Q: How does a binder hold a surface where greasy side chains sit among charged ones? That is the problem at this site on an NlpC/P60 family protein from Veillonellaceae, and the binder is a nanobody.

The target sequence: MRGVTKLLGTPFETMKCWQLVREVYKANGRILPDYPDIVIKGDKAYMEGQEPLRRINEPVEGCICAYALHSDEIDHVGIYLGENKIFHSKIGTGACIEKFSRYLPRLKGMYI

The starting nanobody: EVQLVESGGGLVQAGGSLRLSCVASGISLKGSFMAWYRQPPGNERDWVATIGRRSTDYADSVKGRFTVSRDNAKNTLYLQMNSLEPEDTATYYCWDFQARIWGQGTLVTVSS

Folding the sequences together gives this model.
């Protein structure tokens, strides 16, 4: 995925989880809708077919991963980079790469 | 009712081998995205391996020693564990993404 390295360390207040995903997709030639703040809204319905995204049943590089980190509702997103890596924007840390396996039990859906 | 049941755990000497099984009922494992996790005594649950339709992936600590596989005819996920070390001592759990469930676990104890 192009654009990941240049976004590392971007503060969460500058670029929240959905906006980070949009920037990476834009860098790879695909424009995603601008939803102001998916983390705050927790909008699970968005990820299940309201957009050009398609639900998939196993991770592929570049897919969007949607998580329910704090409740039963989707409240976070990231991009799977392959090789057990997830790229996402976190409160406090900002844009970072973590192990995909860390959040796997909280994964609600994958989209591409 | 969907259930996952792990078995095959036990006491084994360092350098030995075990094969764990995870038998599913109420759901087909064919092509499913599944994982093995383990929980060492007094520690958090750690990722071990993932299997999808066309892919497998492993934690660095087990690469080359552990192999995940699936037998569709028996609706069973396997974890072949070779060259076991005392640090592999843990309760091993299987997990299925589609059903979003865990098994109850099987204890592996590796003695020196």
């Amino acid at each position: 995925m192009r654009g990941v390295t240049k976004l590392l360390g971007t503060p969460f207040e500058t670029m929240k989880c959905w906006q980070l995903v949009r920037e990476v997709y834009k860098a790879n030639g695909r424009i995603l809708p601008d939803y102001p703040d998916i983390v705050i809204k927790g909008d699970k319905a968005y990820m299940e077919g309201q957009e050009p995204l398609r639900r998939i049943n196993e991770p592929v590089e570049g897919c969007i991963c949607a998580y329910a980190l704090h409740s039963d509702e989707i409240d976070h997103v990231g991009i799977y980079l392959g090789e057990n890596k997830i790229f996402h924007s976190k409160i406090g840390t900002g844009a970072c790469i973590e192990k995909f396996s860390r959040y796997l039990p909280r994964l609600k859906g994958m989209y591409i | 009712e969907v259930q996952l049941v792990e078995s095959g755990g036990g006491l084994v000497q360092a350098g030995g081998s075990l094969r764990l099984s995870c038998v599913a009922s109420g759901i087909s494992l064919k092509g499913s995205f599944m994982a093995w996790y383990r929980q060492p005594p007094g520690n958090e649950r750690d990722w071990v391996a993932t299997i999808g339709r066309r892919s497998t992936d492993y934690a660095d600590s087990v690469k080359g020693r552990f192999t995940v596989s699936r037998d569709n005819a028996k609706n069973t996920l396997y974890l072949q564990m070779n060259s076991l070390e005392p640090e592999d001592t843990a309760t091993y759990y299987c997990w299925d993404f589609q059903a979003r469930i865990w098994g109850q676990g099987t204890l592996v104890t590796v003695s020196s």

A: It has to cover the nonpolar parts while leaving polar groups a partner or access to water. The site spans the target's helical F100, S101, L104 and P105, strand residue K108, and loop residues N57, E58, P59, N84 and L107. Numbering is sequential along each chain, with no antibody scheme. All structures and outcomes here are model predictions, and experiments might disagree.

Q: Were the binder to carry R53Q, in CDR2, how would it fare against the starting design?

A: Likely better. Arginine and glutamine both hydrogen-bond to the target's E58 through their backbone, but the binder's S55 now bonds to E58 too. The arginine shows no salt bridge to lose, and a shorter, neutral side chain may let the loop settle. This becomes the best design so far.

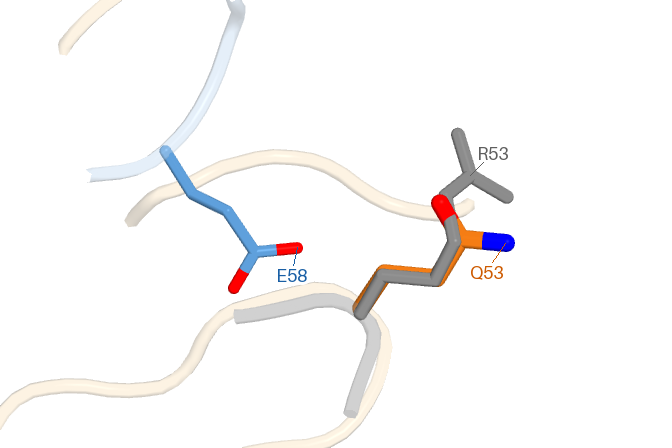
R53Q beside the target's E58, with the old side chain gray, the new one orange and target residues blue. These views use one predicted model apiece and draw its polar contacts as dashes; a bond that most other predictions lack is treated as absent in the text.

Q: Do D57E in CDR2 and F97Y in CDR3 leave binding better or worse than in the best design so far?

A: Neither; predicted binding is about equal. The binder's D57 only grazes the target's N84, whereas the longer glutamate hydrogen-bonds to the target's Y80. Tyrosine keeps phenylalanine's contacts with the target's L107 and M110 but trades K108 for N57. The binder's S55 loses its bond to E58, so gains and losses may cancel. Neither replacement is kept.

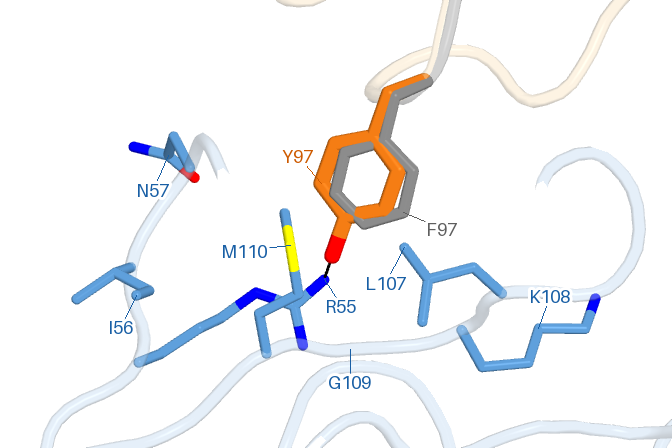
F97Y among the target's R55, N57, L107, K108 and M110.

Q: Could G31D in CDR1, with W95F and F97V in CDR3, cost the binder some grip?

A: No, the predicted grip stays about the same. The aspartate brushes the target's N57, where glycine has no steady contact. Phenylalanine at 95 holds the target's P105 but releases L104, as does the binder's F33. Valine leaves the target's L107, K108 and M110 for L104, perhaps compensating. The best design so far is unchanged.

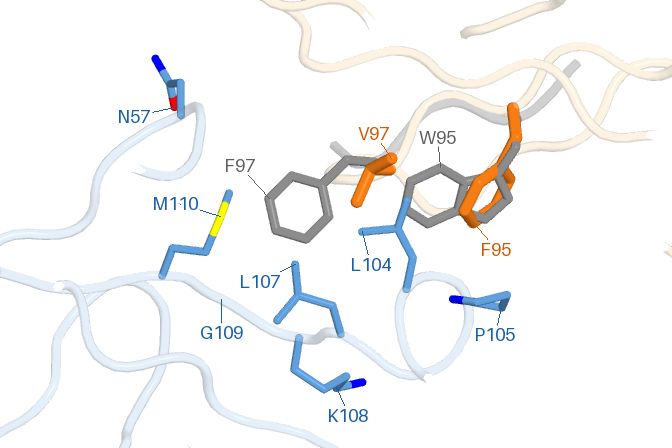
F97V and W95F near the target's L104, P105, L107 and M110.

Q: What is the net effect of F33V in CDR1 with R100S in CDR3?

A: A large predicted loss, with no reliable placement of the binder. Its F33 normally rests against the target's E58, P59, F100 and L104, a span valine probably cannot cover. Serine removes an arginine that leans on the target's K108, close to the positive charges of K108 and R55. This mutant cannot separate the two effects, and it is dropped.

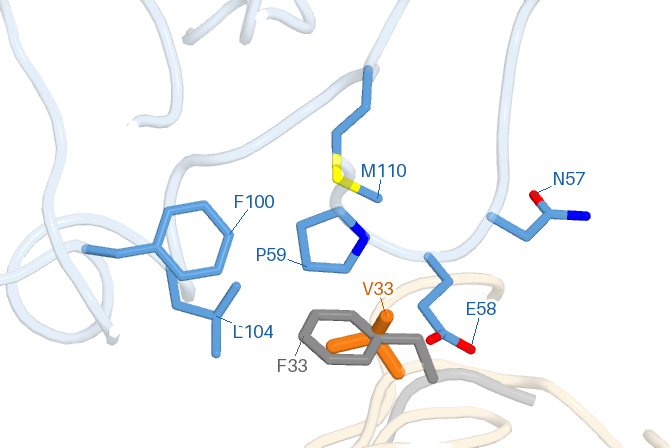
F33V with the target's E58, P59, F100 and L104.

Q: How would the best design so far fare with F97V alone?

A: Likely far worse, so it is not kept. The ring's contacts with the target's L107, K108 and M110 give way to contact with just L104. Since the same valine is tolerated alongside G31D and W95F, its cost seems to depend on the rest of the binder.

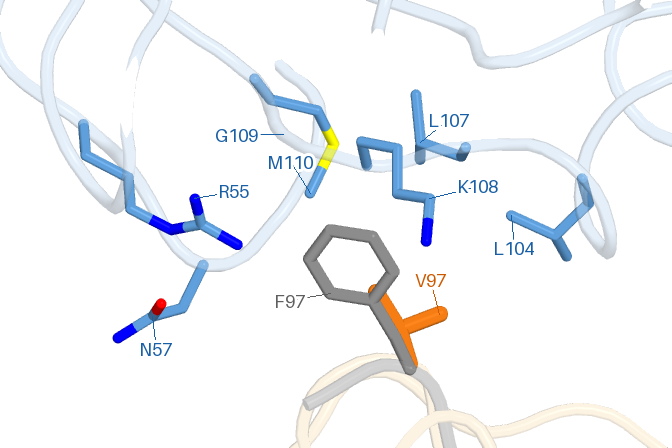
F97V with the target's L104, L107, K108 and M110.

Q: Is binding better or worse with K30S and G31D in CDR1, plus W95F?

A: Worse, by prediction. Neither CDR1 position touches the target steadily, before or after. The smaller ring at 95 keeps the target's P105 but loses L104. The binder's R54 gains a salt bridge to the target's E58 while its S55 loses the hydrogen bond there. The new charge pair apparently falls short of compensating, and the mutant is set aside.

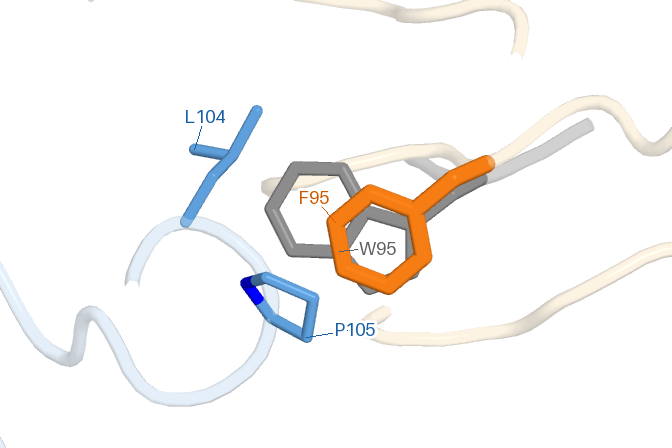
W95F beside the target's L104 and P105.

Q: Could G52N, in CDR2, loosen the grip?

A: Yes, the predicted grip loosens sharply. Glycine just skims the target's E58, while asparagine presses against it. The binder's F33 adds contact with the target's M110, but its S55 loses the bond to E58. A side chain here may crowd the loop out of position, so glycine stays.

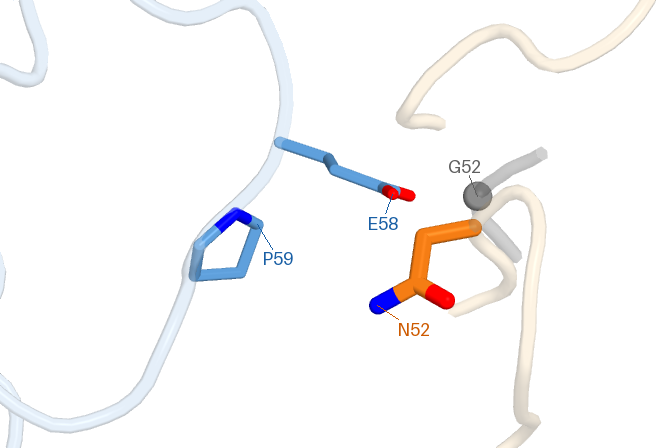
G52N next to the target's E58 and P59.

Q: What is the net effect of Q53N with F97K?

A: A large computed loss, and the binder's position becomes uncertain, so the new contacts are unknown. Asparagine shortens a residue whose backbone bonds to the target's E58. Lysine replaces a ring lying against the target's L107, K108 and M110, and might be repelled by K108. Either could be responsible, and neither is kept.

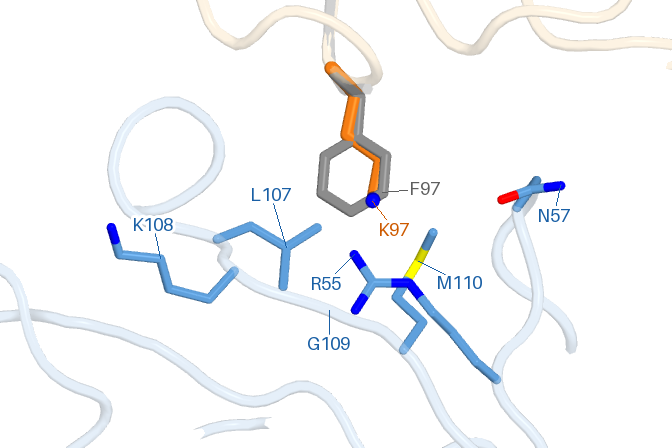
F97K near the target's R55, L107, K108 and M110.

Q: How would a mutant with Q53L and R54S in CDR2, plus F97W, fare?

A: Likely far worse. Leucine preserves the backbone bond to the target's E58, and serine grazes E58 as arginine does. Tryptophan keeps phenylalanine's partners and adds the target's G109, while the binder's framework Y37 reaches the target's L104. These contacts don't explain the loss, and the mutant is discarded.

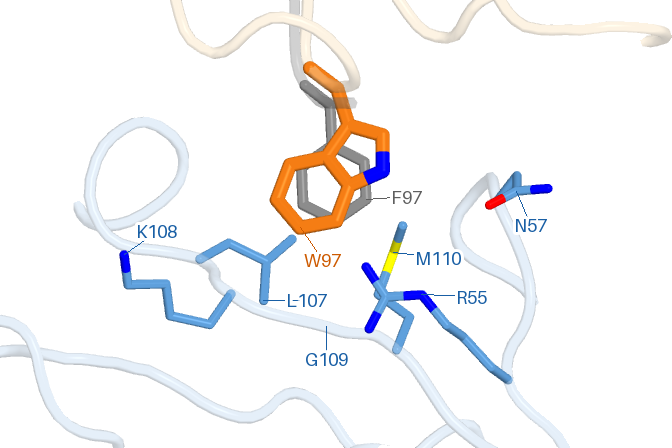
F97W against the target's L107, K108, G109 and M110.

Q: Do T56I in CDR2, W95F and R100S together leave binding better or worse?

A: Better, as modelled. The binder's position 56 has no steady contact either way, and phenylalanine here retains both of tryptophan's partners, the target's L104 and P105. Serine only brushes the target's P105 and K108, and removes a positive charge from beside the target's R55 and K108. Relieved repulsion is plausible, though no replacement is isolated. All three join R53Q in the best design so far.

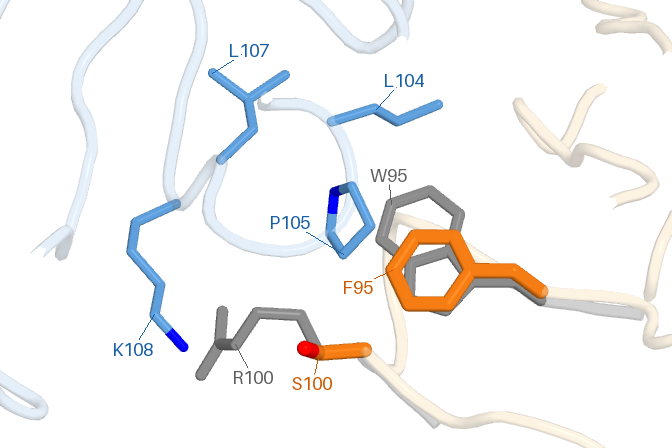
R100S and W95F with the target's L104, P105, L107 and K108.

Q: Could restoring tryptophan with F95W, together with F97Y, cost some grip?

A: Yes, the grip is predicted to weaken. Tryptophan holds the target's L104 but loses P105. Tyrosine hydrogen-bonds to the target's R55 and the backbone of its I56 and M110, and adds N57 and G109 while leaving K108. The binder's S55 again loses its bond to E58. The new bonds may do little more than replace bonds to water. Neither replacement stays.

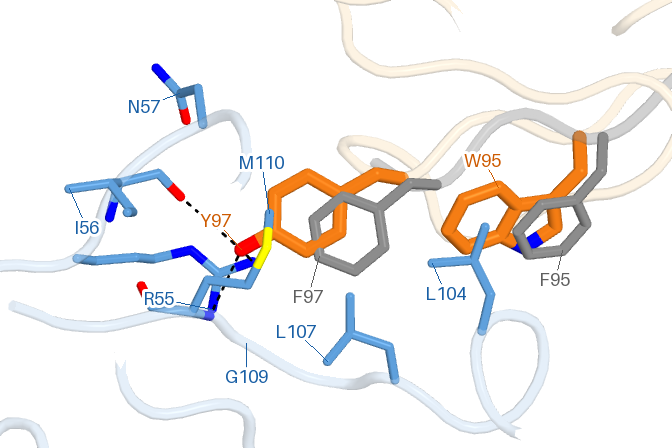
F97Y and F95W with the target's R55, I56, L104 and M110.

Q: What is the net effect of S32H, in CDR1, with F97V?

A: A predicted gain. Neither serine nor histidine touches the target steadily. Valine again swaps the target's L107, K108 and M110 for L104, and the binder's S55 gains a backbone bond to the target's E58. Both mutants that tolerate this valine also carry F95, so the two may fit together, though histidine could contribute indirectly. Both replacements enter the best design so far.

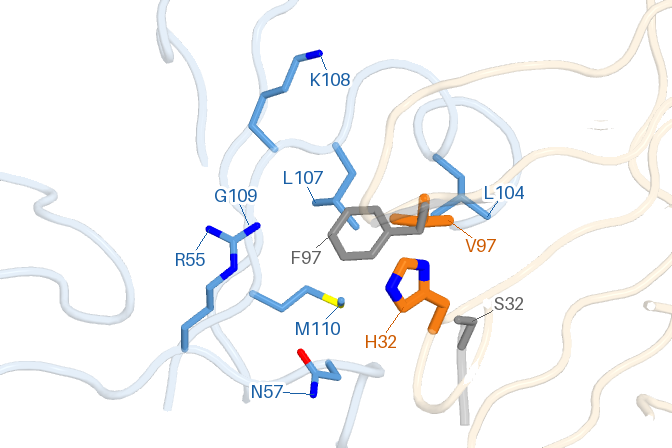
F97V and S32H, with the target's L104, L107, K108 and M110.

Q: How would the binder fare with D57S?

A: Likely on par with the best design so far. Neither side chain has a steady target contact, which suggests that this charge matters little. The aspartate stays.

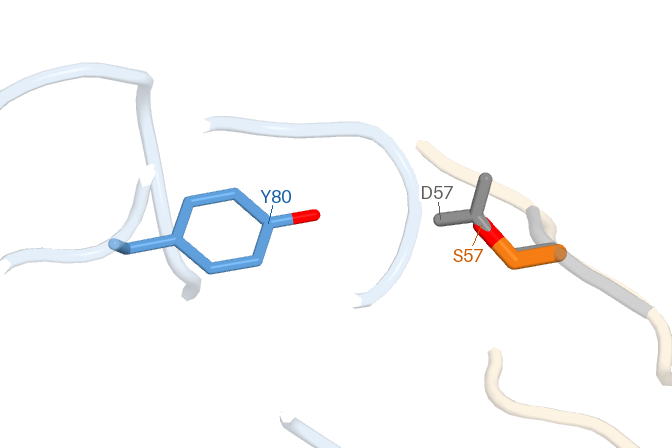
D57S with the target's Y80.

Q: Does G52K leave binding better or worse?

A: Far worse, the prediction says. Where glycine skims the target's E58, lysine lies against P59 and forms no salt bridge. The binder's F33 picks up the target's M110, but its R54 and S55 lose their hydrogen bonds to E58. As with asparagine, bulk seems to displace the loop, and glycine remains.

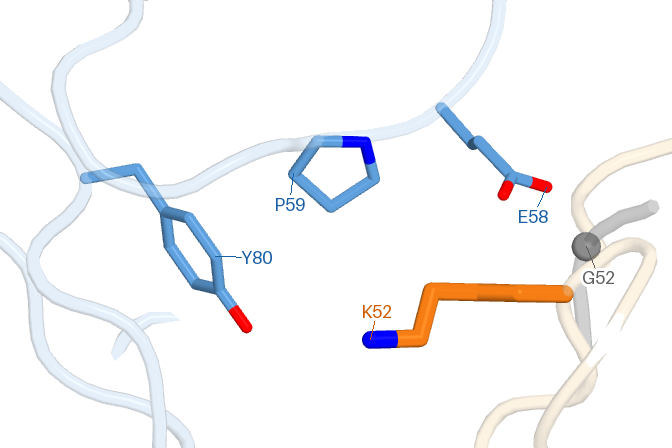
G52K near the target's E58, P59 and Y80.

Q: Could F33I with R54K cost the binder grip?

A: Yes, a great deal by prediction, and no dependable binding arrangement emerges. Isoleucine is greasy but lacks the flat ring that covers the target's E58, P59, F100 and L104. The binder's R54 bonds to E58 through its backbone, which lysine could in principle also do. That points toward F33I without isolating it. Both are dropped.

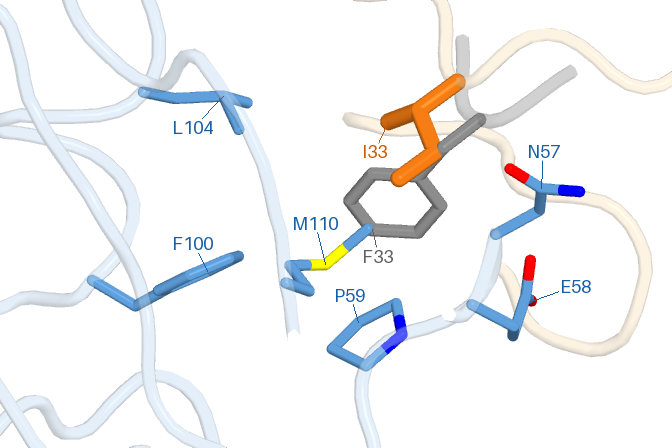
F33I with the target's E58, P59, F100 and L104.

Q: What is the net effect of G31D alone?

A: Essentially none is predicted. Glycine and aspartate both just brush the target's N57, so the added charge probably stays in water. It is not adopted.

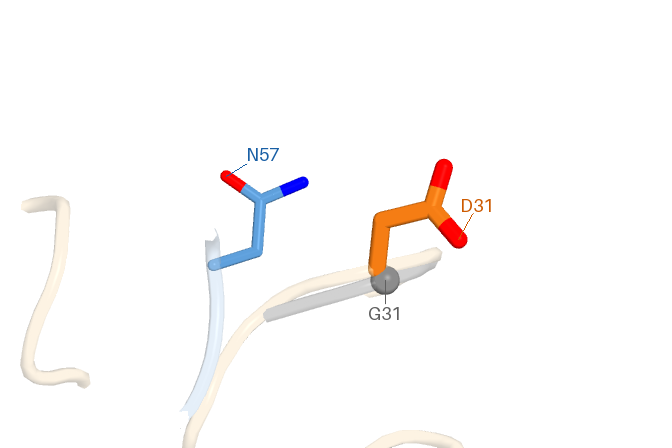
G31D beside the target's N57.

Q: How would the binder fare with F33V and G52K together?

A: Likely far worse, with no trustworthy placement on the target. It loses the ring over the target's E58, P59, F100 and L104, and gains a lysine beside E58 that is already costly alone. The smaller valine offers no apparent rescue, and neither is kept.

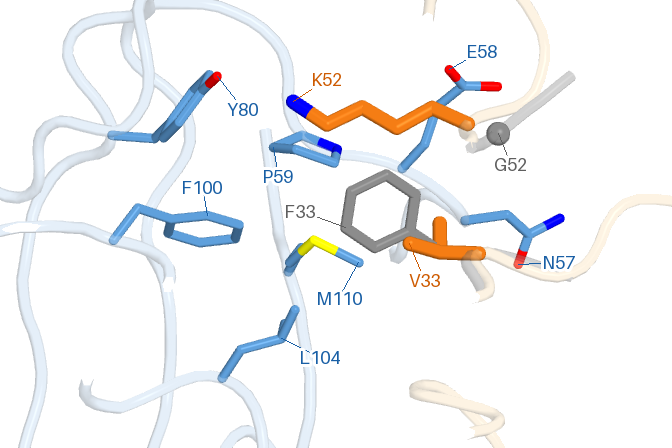
F33V and G52K laid onto the earlier design's pose, near the target's E58, P59, F100 and L104.

Q: Which design is best overall?

A: The one carrying S32H, R53Q, T56I, W95F, F97V and R100S. It is predicted to bind far better than the start, with a confidently modelled interface.

Its sequence: EVQLVESGGGLVQAGGSLRLSCVASGISLKGHFMAWYRQPPGNERDWVATIGQRSIDYADSVKGRFTVSRDNAKNTLYLQMNSLEPEDTATYYCFDVQASIWGQGTLVTVSS

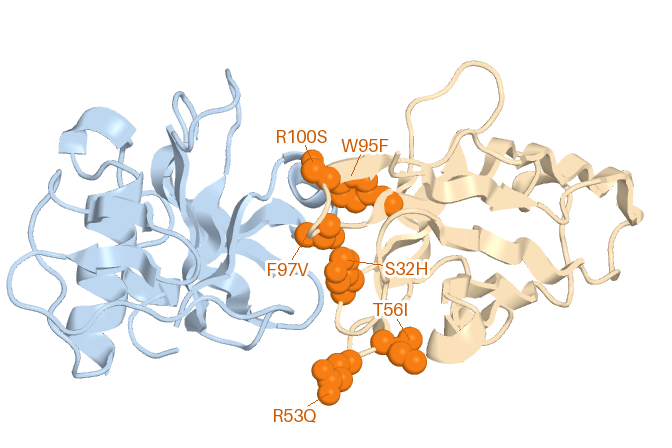
The final complex, with the target pale blue, the binder pale orange and side chains that differ from the start as orange spheres.

Q: What does this target want from a binder?

A: The predictions favor nonpolar cover for its helix and hydrogen bonds around its E58. The binder's F33 spans the target's E58, P59, F100 and L104. Its F95 and W102 meet the target's P105, and V97 meets L104. The binder's framework also carries the interface: Y37 touches P105 and bonds to the backbone of the target's S101, while W47 rests on N84 and S101.

In CDR2, the predictions favor glycine at 52 and glutamine at 53, with the backbone of 53 through 55 and the S55 side chain bonding to the target's E58. In CDR3, Q98 bonds to the backbone of the target's N57, and a small, neutral S100 bonds to its K108.

They argue against adding bulk at the binder's 52 and, less cleanly, against removing the ring at 33 or placing positive charge near the target's K108. Valine at 97 is favored only in combination with other replacements, and extra contacts alone do not ensure better predicted binding.